Nanobody mutants against a DUF561 domain-containing protein

The target is a DUF561 domain-containing protein from Gracilibacillus.

Target sequence: MTTLHLITNGKIIADKEIKKIGGLAEHIDFLHVREKQAPAKDLCFLIEKMIEAGLPEEKIIINDRADLAKIYHCKGVQLAYHSVPVREVVRTFPDLQVGKSVHTLQEAIEAEEEGADYIVFGHVYRTQSKPGLAPKGLATLETIVNQVSVPVIAIGGIDVTNLNATLNAGAKGVAVMSTIWDADEPYRVSQQLRTMLDNWKEERVE

Starting nanobody, numbered sequentially along the chain: QVQLVESGGGLVQAEGSLRLSCLVSGDTSSYYGMGWYRQAPGKQREFVARISVGGIARYADSVRGRFTISKDNSKKTLYLQMGSLQPEDTAVYYCRLDGFDDYWGQGTQVTVSS

Co-folded model of the target and the binder:
């Protein structure tokens, strides 16, 4: 089963966006709370409001703040380049699921060696591409998938038009932000992505 | 459709050893890790040990140095080697598979007598 991750867009603290979460919760596997400018007290408020809006704690992943993930019994933490190292988070919070954001094969290998449960690789797609050439991010995604054992979640420019190509490269899930948050009908887009993920079957190359 | 079946529990004297096994069946392609939890009577279930898909083990402080988690992918089996057992290790031990849905075994009783 491939997973759908939704990442907050820096504007979700507004009540209107929080209310959408209840409808989205059944389509997404995980919501990543990524609010780089928010102080800890605002993050606590946001987490509490999302749970009240119907998002189960086990579907919440906190960016950077392992302490908040532990305090609120969230599924886990997503670490970035500037975060506390994976090794230290795994040692200190051994019961959290730990993801690591990576951009290169070497970073992916290091994250696995440090104990990450999965990685998020991006960006896969750019806003413009030359005709007839595969996105460079897609080739890197394939390389990473073939060289690490942990699941690889793809991020960056993913939507309904390129989802299948991303999964064919070996991603075990996708992460989206504007594809859902900026859609005219976010619930319908999330449902479409969920349906495509549920119906996808791995092509075999022999 | 994932099933987890624990075995290897029993009664043992303090300072003794046991090895728990967890046989995993069904489709595990979407999991992120495997682990052991335990629950003593009247207490909350607590984390014991976890191993990532990449094979990196981690432990609760209370068992570090005494317990070893491992897996054998060819046998689809997760292990917990428990050494230097003490009466406070007495609990039902549960195997867990972490993924989109969490999967739990039914548990196996470990009883450590003084």
């Amino acid at each position: 089963m491939t997973t759908l991750h939704l990442i907050t867009n820096g504007k979700i603290i507004a009540d209107k966006e929080i209310k959408k979460i209840g409808g989205l919760a059944e389509h997404i596997d995980f919501l990543h709370v990524r609010e780089k400018q928010a102080p800890a007290k605002d993050l606590c408020f946001l987490i509490e409001k999302m749970i009240e809006a119907g998002l189960p704690e086990e579907k919440i992943i906190i960016n950077d703040r392992a302490d908040l993930a532990k305090i609120y019994h969230c599924k886990g933490v997503q670490l970035a380049y500037h975060s506390v190292p994976v090794r230290e988070v795994v040692r200190t919070f051994p019961d959290l699921q730990v993801g690591k954001s990576v951009h290169t094969l070497q970073e992916a290998i290091e994250a696995e060696e440090e104990g990450a449960d999965y990685i998020v690789f991006g960006h896969v797609y750019r806003t413009q591409s030359k005709p007839g050439l595969a996105p460079k991010g897609l080739a890197t995604l394939e390389t990473i998938v073939n060289q690490v054992s942990v699941p690889v979640i793809a991020i960056g420019g993913i939507d309904v038009t390129n989802l299948n190509a991303t999964l064919n490269a070996g991603a075990k899930g996708v992460a989206v932000m504007s594809t859902i948050w900026d859609a005219d009908e976010p619930y319908r887009v999330s449902q479409q992505l969920r349906t495509m993920l549920d119906n996808w079957k791995e092509e075999r190359v022999e | 459709q994932v099933q987890l079946v624990e075995s290897g529990g029993g009664l043992v004297q303090a300072e003794g050893s046991l090895r728990l096994s967890c046989l995993v069946s069904g489709d595990t392609s979407s999991y992120y890790g495997m682990g052991w939890y335990r629950q003593a009577p009247g207490k909350q279930r607590e984390f014991v040990a976890r191993i990532s898909v990449g094979g990196i083990a981690r432990y609760a402080d209370s068992v570090r140095g005494r317990f070893t988690i491992s897996k054998d992918n060819s046998k689809k089996t997760l292990y917990l080697q428990m050494g230097s057992l003490q009466p406070e290790d007495t609990a039902v031990y549960y195997c867990r598979l972490d993924g989109f849905d969490d999967y739990w075994g039914q548990g196996t009783q470990v009883t450590v007598s003084s």

Nothing here rests on measurement: every structure and every effect on binding is a computed prediction.

Is binding to the target enhanced by the binder swaps Y31M, R50Y and G99Y?

Prediction: No, greatly diminished. In CDR2, Arg50 forms a salt bridge with the target's Asp117, whereas uncharged Tyr50 only packs and hydrogen-bonds there. In CDR3, Tyr99 meets the target's Pro151 but loses Gly99's backbone hydrogen bond to the target's Lys75. Met31 in CDR1 makes no lasting contact, and neighbouring Tyr32 slips off the target's Gln97 and Tyr118. These losses may outweigh the contacts gained elsewhere. The starting design remains the running best.

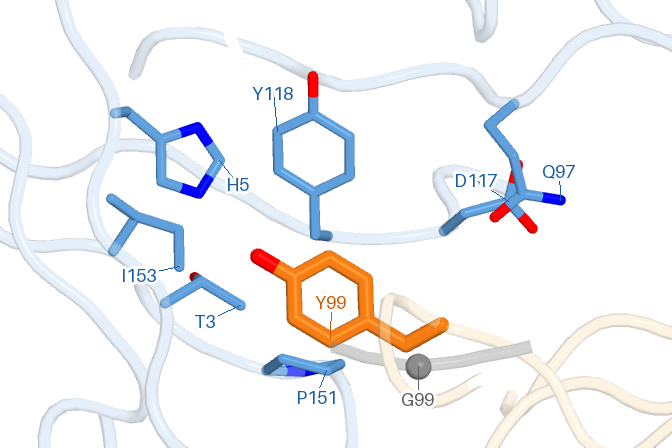
G99Y near the target's Tyr118 and Pro151, with the old binder laid onto the new pose, the old side chain gray, the new one orange and target residues blue. The close-ups each come from a single predicted structure, whose polar contacts are dashed; some don't hold up in repeat predictions, and the text doesn't count them.

How would you categorise S52V with I56K: affinity-enhancing, affinity-reducing or affinity-neutral?

Prediction: Strongly affinity-reducing. Lys56 keeps Ile56's packing on the target's Glu113 and Gly115 and adds a salt bridge to Glu113. However, Val52 grazes less of the target than Ser52 does, and the binder's Val53 loses the target's Val150. The branched valine may disturb CDR2, and a surface salt bridge often repays little because water already solvates both charges.

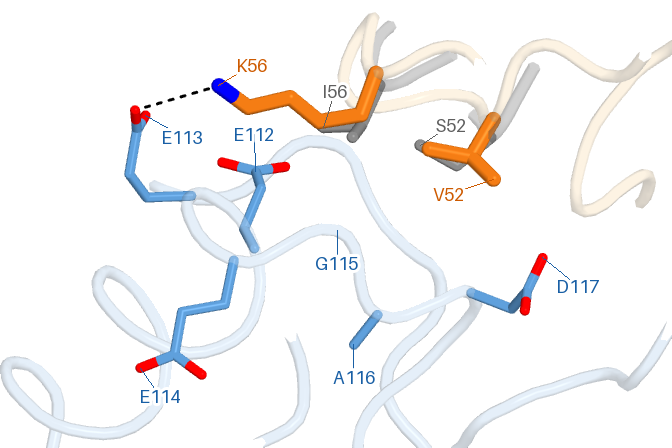
I56K and S52V beside the target's loop and helix residues Glu112 to Asp117.

Does Y32L with R50F improve binding to the target?

Prediction: No, it makes binding much worse, and no reliable pose emerges. The binder's Tyr32 lies against the target's Phe30, Gln97, Tyr118 and Pro151, a patch that leucine may cover less well. Phenylalanine at binder position 50 offers the target's Asp117 neither a charge nor a hydrogen bond. Either swap could be responsible.

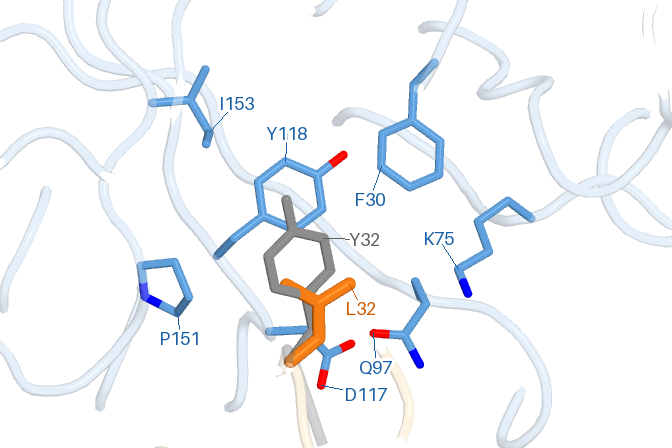
Y32L among the target's Phe30, Gln97, Tyr118 and Pro151.

Would S30Q, R58K and Y59I together make the binder better?

Prediction: Probably not; it looks far worse, with no dependable placement on the target. The binder's Ser30 rests on the target's Met1, and Tyr59 just brushes the target's Pro94. Arg58 in CDR2 does much more, packing on the target's Val90 and Pro94, pairing with Asp117 and hydrogen-bonding to the backbone of Pro94, Leu96 and Gly115. Lysine keeps the charge but probably cannot replace arginine's broad fan of hydrogen-bond donors.

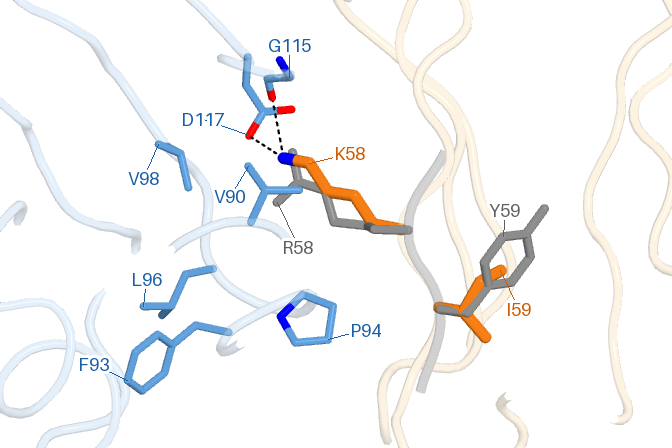
R58K and Y59I near the target's Val90, Pro94, Leu96 and Asp117.

Would dropping the Y32V and I56V mutant from the panel mean missing a better binder?

Prediction: Yes, keep it; it binds better. Val32 retains the target's Gln97 and Pro151 and trades Phe30 and Tyr118 for Asp117. Val56 stays on the target's Gly115 but leaves Glu113. These contacts do not explain the gain, and neither swap can claim it alone. Both carry forward into the new running best.

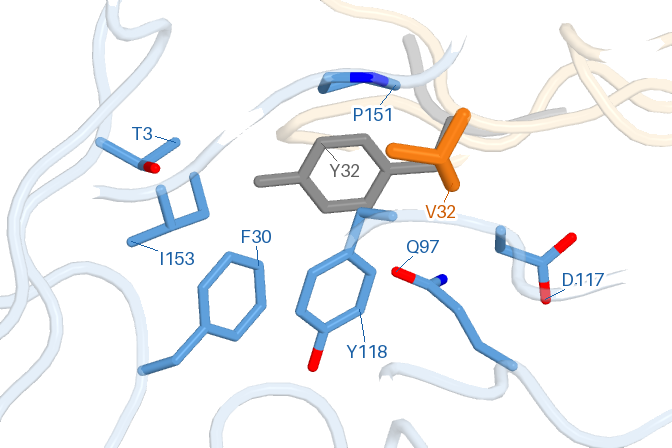
Y32V near the target's Phe30, Gln97, Asp117, Tyr118 and Pro151.

Would S52Y, V56N and G99A likely compromise the binder's hold on the target?

Prediction: Yes, severely, leaving no trustworthy pose. The binder's Ser52 sits at the edge of the target's Gly115 to Asp117 loop, where a tyrosine ring may not fit. Asn56 makes the side chain facing the target's Gly115 polar, and Ala99 could restrict the backbone that hydrogen-bonds to the target's Lys75.

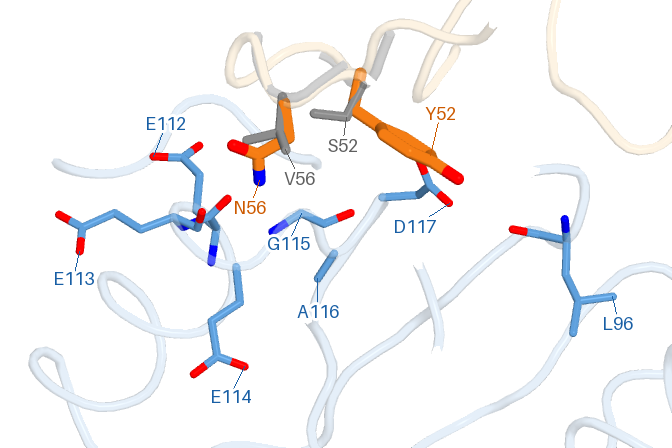
V56N and S52Y near the target's Gly115 to Asp117, with the mutant laid onto the earlier design's pose.

Is binding enhanced by the V32R and G54T mutant?

Prediction: No, sharply diminished. Arg32 keeps the target's Pro151 but gives up Val32's packing on Gln97 and Asp117, and forms no salt bridge. Thr54 presses on the target's Glu112, which Gly54 only skims. Although the binder's Arg50 and Phe100 gain contacts, a long charged chain may suit the largely nonpolar patch facing position 32 poorly, and Thr54 may strain CDR2.

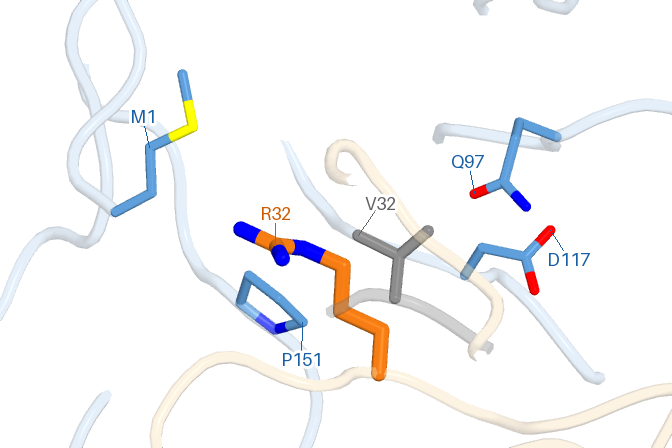
V32R near the target's Met1, Gln97, Asp117 and Pro151.

Is the combination of S30G, Y31N and F100K affinity-enhancing, affinity-reducing or affinity-neutral?

Prediction: Affinity-enhancing. Phe100 in CDR3 has only a faint touch on the target in the running best, whereas Lys100 packs along the target's Met1, Thr3 and Asp29 and forms a salt bridge with Asp29. That plausibly outweighs its nearness to the target's positive Arg194, though no mutant isolates it. Gly30 loosens contact with the target's Met1, and Asn31, like Tyr31, just grazes the target's Pro151. All three swaps join the running best.

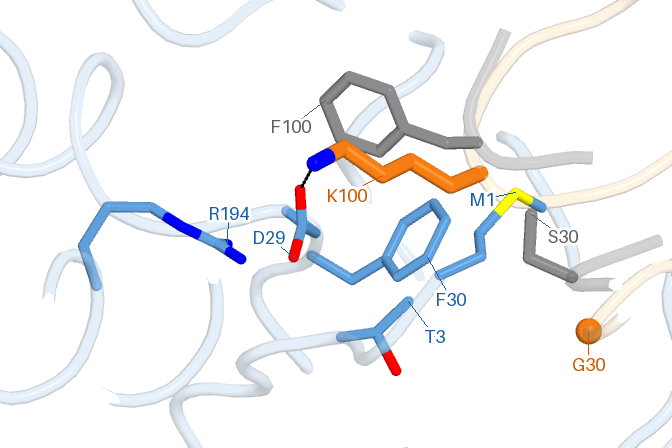
F100K and S30G near the target's Met1, Thr3, Asp29 and Arg194.

Does G54V improve binding?

Prediction: No, it makes binding worse. Val54 packs on the target's Glu112, but the binder's adjacent Val53 comes off the target's Val150. Glycine allows backbone angles that other residues find costly, so it may let this CDR2 turn seat Val53 properly.

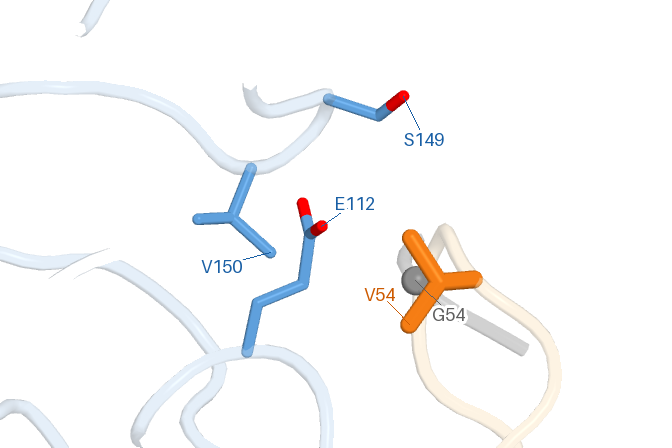
G54V beside the target's Glu112, Ser149 and Val150.

Would G54N with D102E make the binder better?

Prediction: Probably not; it looks worse. Asn54 adds packing and a hydrogen bond to the backbone of the target's Glu112. In CDR3, Glu102 preserves Asp102's salt bridge with the target's Lys75, but the binder's Gly99 loses its hydrogen bond to that lysine. The longer acid may shift CDR3, or removing Gly54 may again be costly.

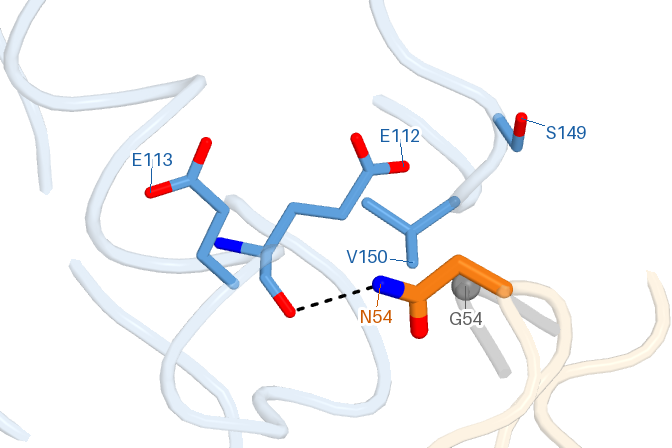
G54N beside the target's Glu112, Glu113, Ser149 and Val150.

Would leaving S52Y alone out of the panel mean missing a better binder?

Prediction: No, drop it; binding declines steeply, and no convincing pose is found. The binder's Ser52 makes only light contact with the target's Gly115, Ala116 and Asp117, but that need not mean there is spare room. Tyrosine probably crowds this loop, which could also account for the earlier mutant containing it.

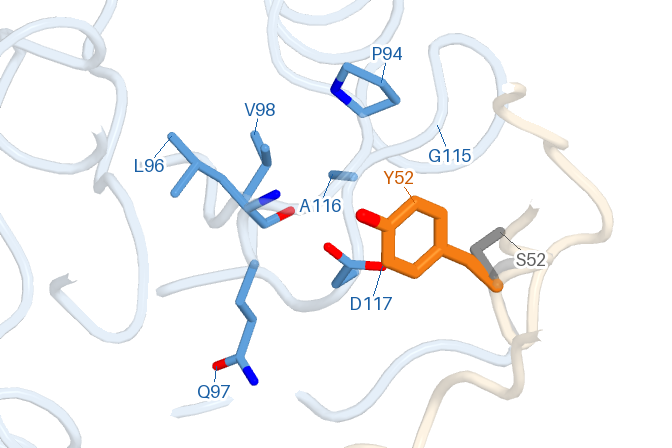
S52Y near the target's Gly115, Ala116 and Asp117, with the mutant laid onto the earlier design's pose.

Would V32A with R58Y likely compromise the binder's hold?

Prediction: Yes, it likely weakens it. Ala32 keeps only the target's Asp117, losing Gln97, Tyr118 and Pro151. Tyr58 packs on the target's Arg87, Val90 and Arg91 and hydrogen-bonds to the Glu114 backbone, but forfeits Arg58's bonds to Pro94, Leu96 and Asp117. The binder's Tyr37 and Arg50 find new contacts while its Asp102 parts from the target's Lys75, suggesting a shifted, less favorable fit.

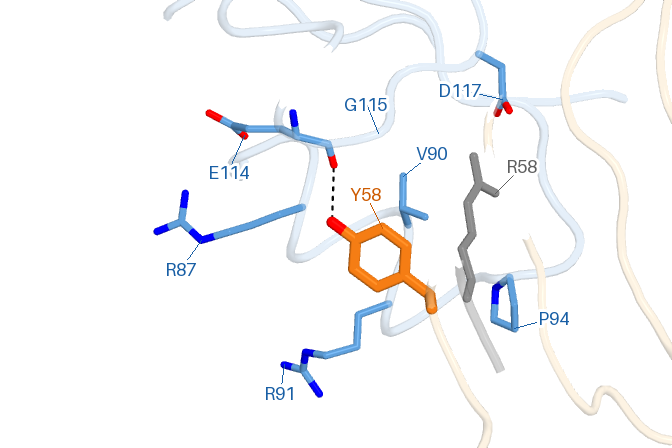
R58Y among the target's Arg87, Val90, Arg91, Glu114 and Asp117.

Is binding enhanced by the S29M, R50L and R58Y mutant?

Prediction: No, heavily diminished, with no credible pose. The binder's Ser29 scarcely reaches the target's Met1, so Met29 has little contact to disrupt. The likelier cause is that Leu50 and Tyr58 together remove both salt bridges to the target's Asp117, leaving that acid without its positive partners.

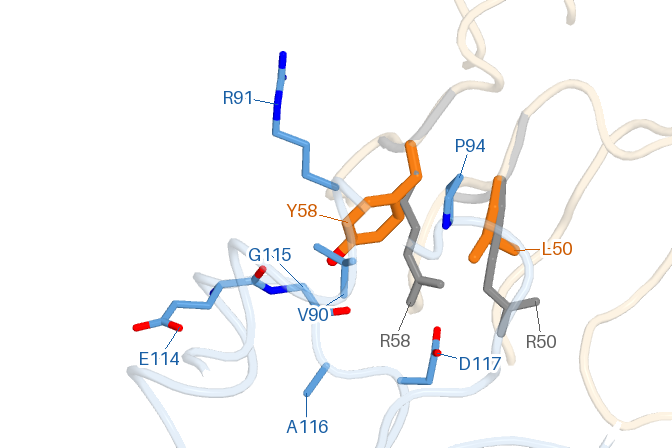
R58Y and R50L near the target's Val90, Pro94 and Asp117, with the mutant laid onto the earlier design's pose.

Where do V53W, G54L and V56L together belong: affinity-enhancing, affinity-reducing or affinity-neutral?

Prediction: Strongly affinity-reducing, and the complex cannot be placed with confidence. The binder's Val53 rests on the target's Ser149 and Val150, Gly54 skims the target's Glu112, and Val56 lies on the target's Gly115. Enlarging all three probably overfills a close fit between CDR2 and these loops.

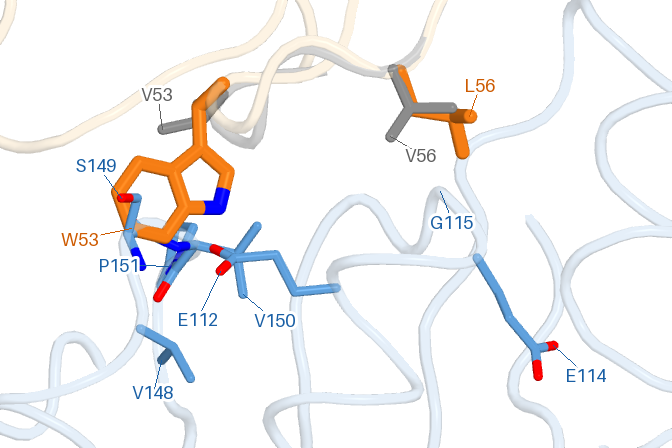
V53W and V56L near the target's Gly115, Ser149 and Val150, with the mutant laid onto the earlier design's pose.

Does V32F improve binding?

Prediction: Yes. Phe32 keeps Val32's packing on the target's Gln97, Tyr118 and Pro151, leaves Asp117, and reaches Thr3 and Phe30. A flat, nonpolar ring seems to fill this patch more completely. The binder's Ser29 gains a backbone hydrogen bond with the target's Met1, Lys100 switches its salt bridge from the target's Asp29 to Asp198, and Gly99 loses its bond to the target's Lys75. The swap joins the running best.

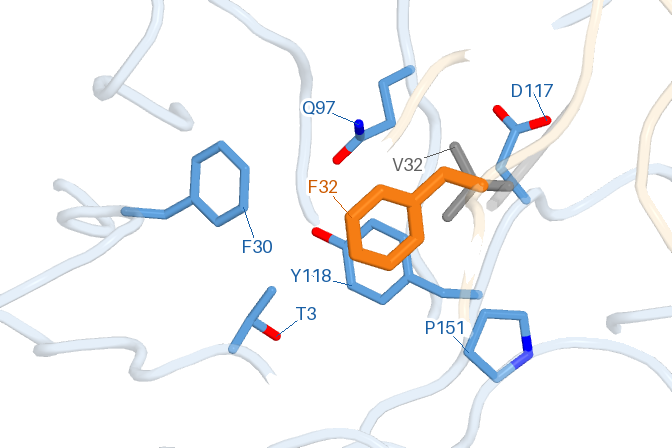
V32F among the target's Thr3, Phe30, Gln97, Tyr118 and Pro151.

Would S29A, S52R and G54D make the binder better?

Prediction: Probably not; it looks far worse. Arg52 gains packing and hydrogen bonds to the backbone of the target's Glu112 and Ala116, but Asp54 brings a negative charge close to Glu112. Ala29 loses the backbone bond to the target's Met1. The binder's Phe32, Val53 and Val56 each shed a contact, suggesting that bulk and repulsion displace the loops.

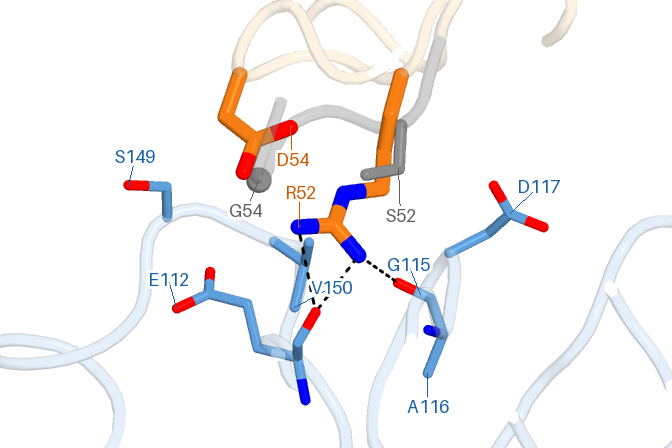
S52R and G54D near the target's Glu112, Gly115, Ala116 and Val150.

The best design overall carries S30G, Y31N, Y32F, I56V and F100K. It is predicted to bind far better than the start, with a confidently modelled interface.

Final sequence: QVQLVESGGGLVQAEGSLRLSCLVSGDTSGNFGMGWYRQAPGKQREFVARISVGGVARYADSVRGRFTISKDNSKKTLYLQMGSLQPEDTAVYYCRLDGKDDYWGQGTQVTVSS

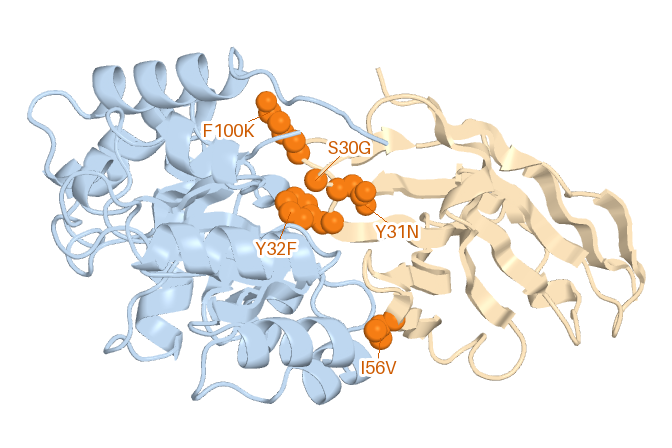
The final complex, with the target pale blue, the binder pale orange and side chains that differ from the start as orange spheres.

The predictions favor a binder with a nonpolar side chain at position 32, phenylalanine being the best tried, against the target's Phe30, Tyr118 and Pro151. They favor keeping the binder's Arg50 and Arg58 paired with the target's Asp117, with Arg58 also bonding to nearby target backbone. The binder's framework Phe47 covers the target's Pro94 and Asp95. In CDR3, the favored design sets Asp98 and Asp102 against the target's Lys75, and Lys100 within reach of the target's Asp29 or Asp198.

The tip of the binder's CDR2 fares best when compact, with Ser52, Val53, Gly54 and Val56. The predictions argue against bulk at position 52, replacing Gly54 or removing either CDR2 arginine, although only S52Y and G54V show such a cost in isolation. An extra hydrogen bond or salt bridge at this tip is not by itself enough to improve predicted binding.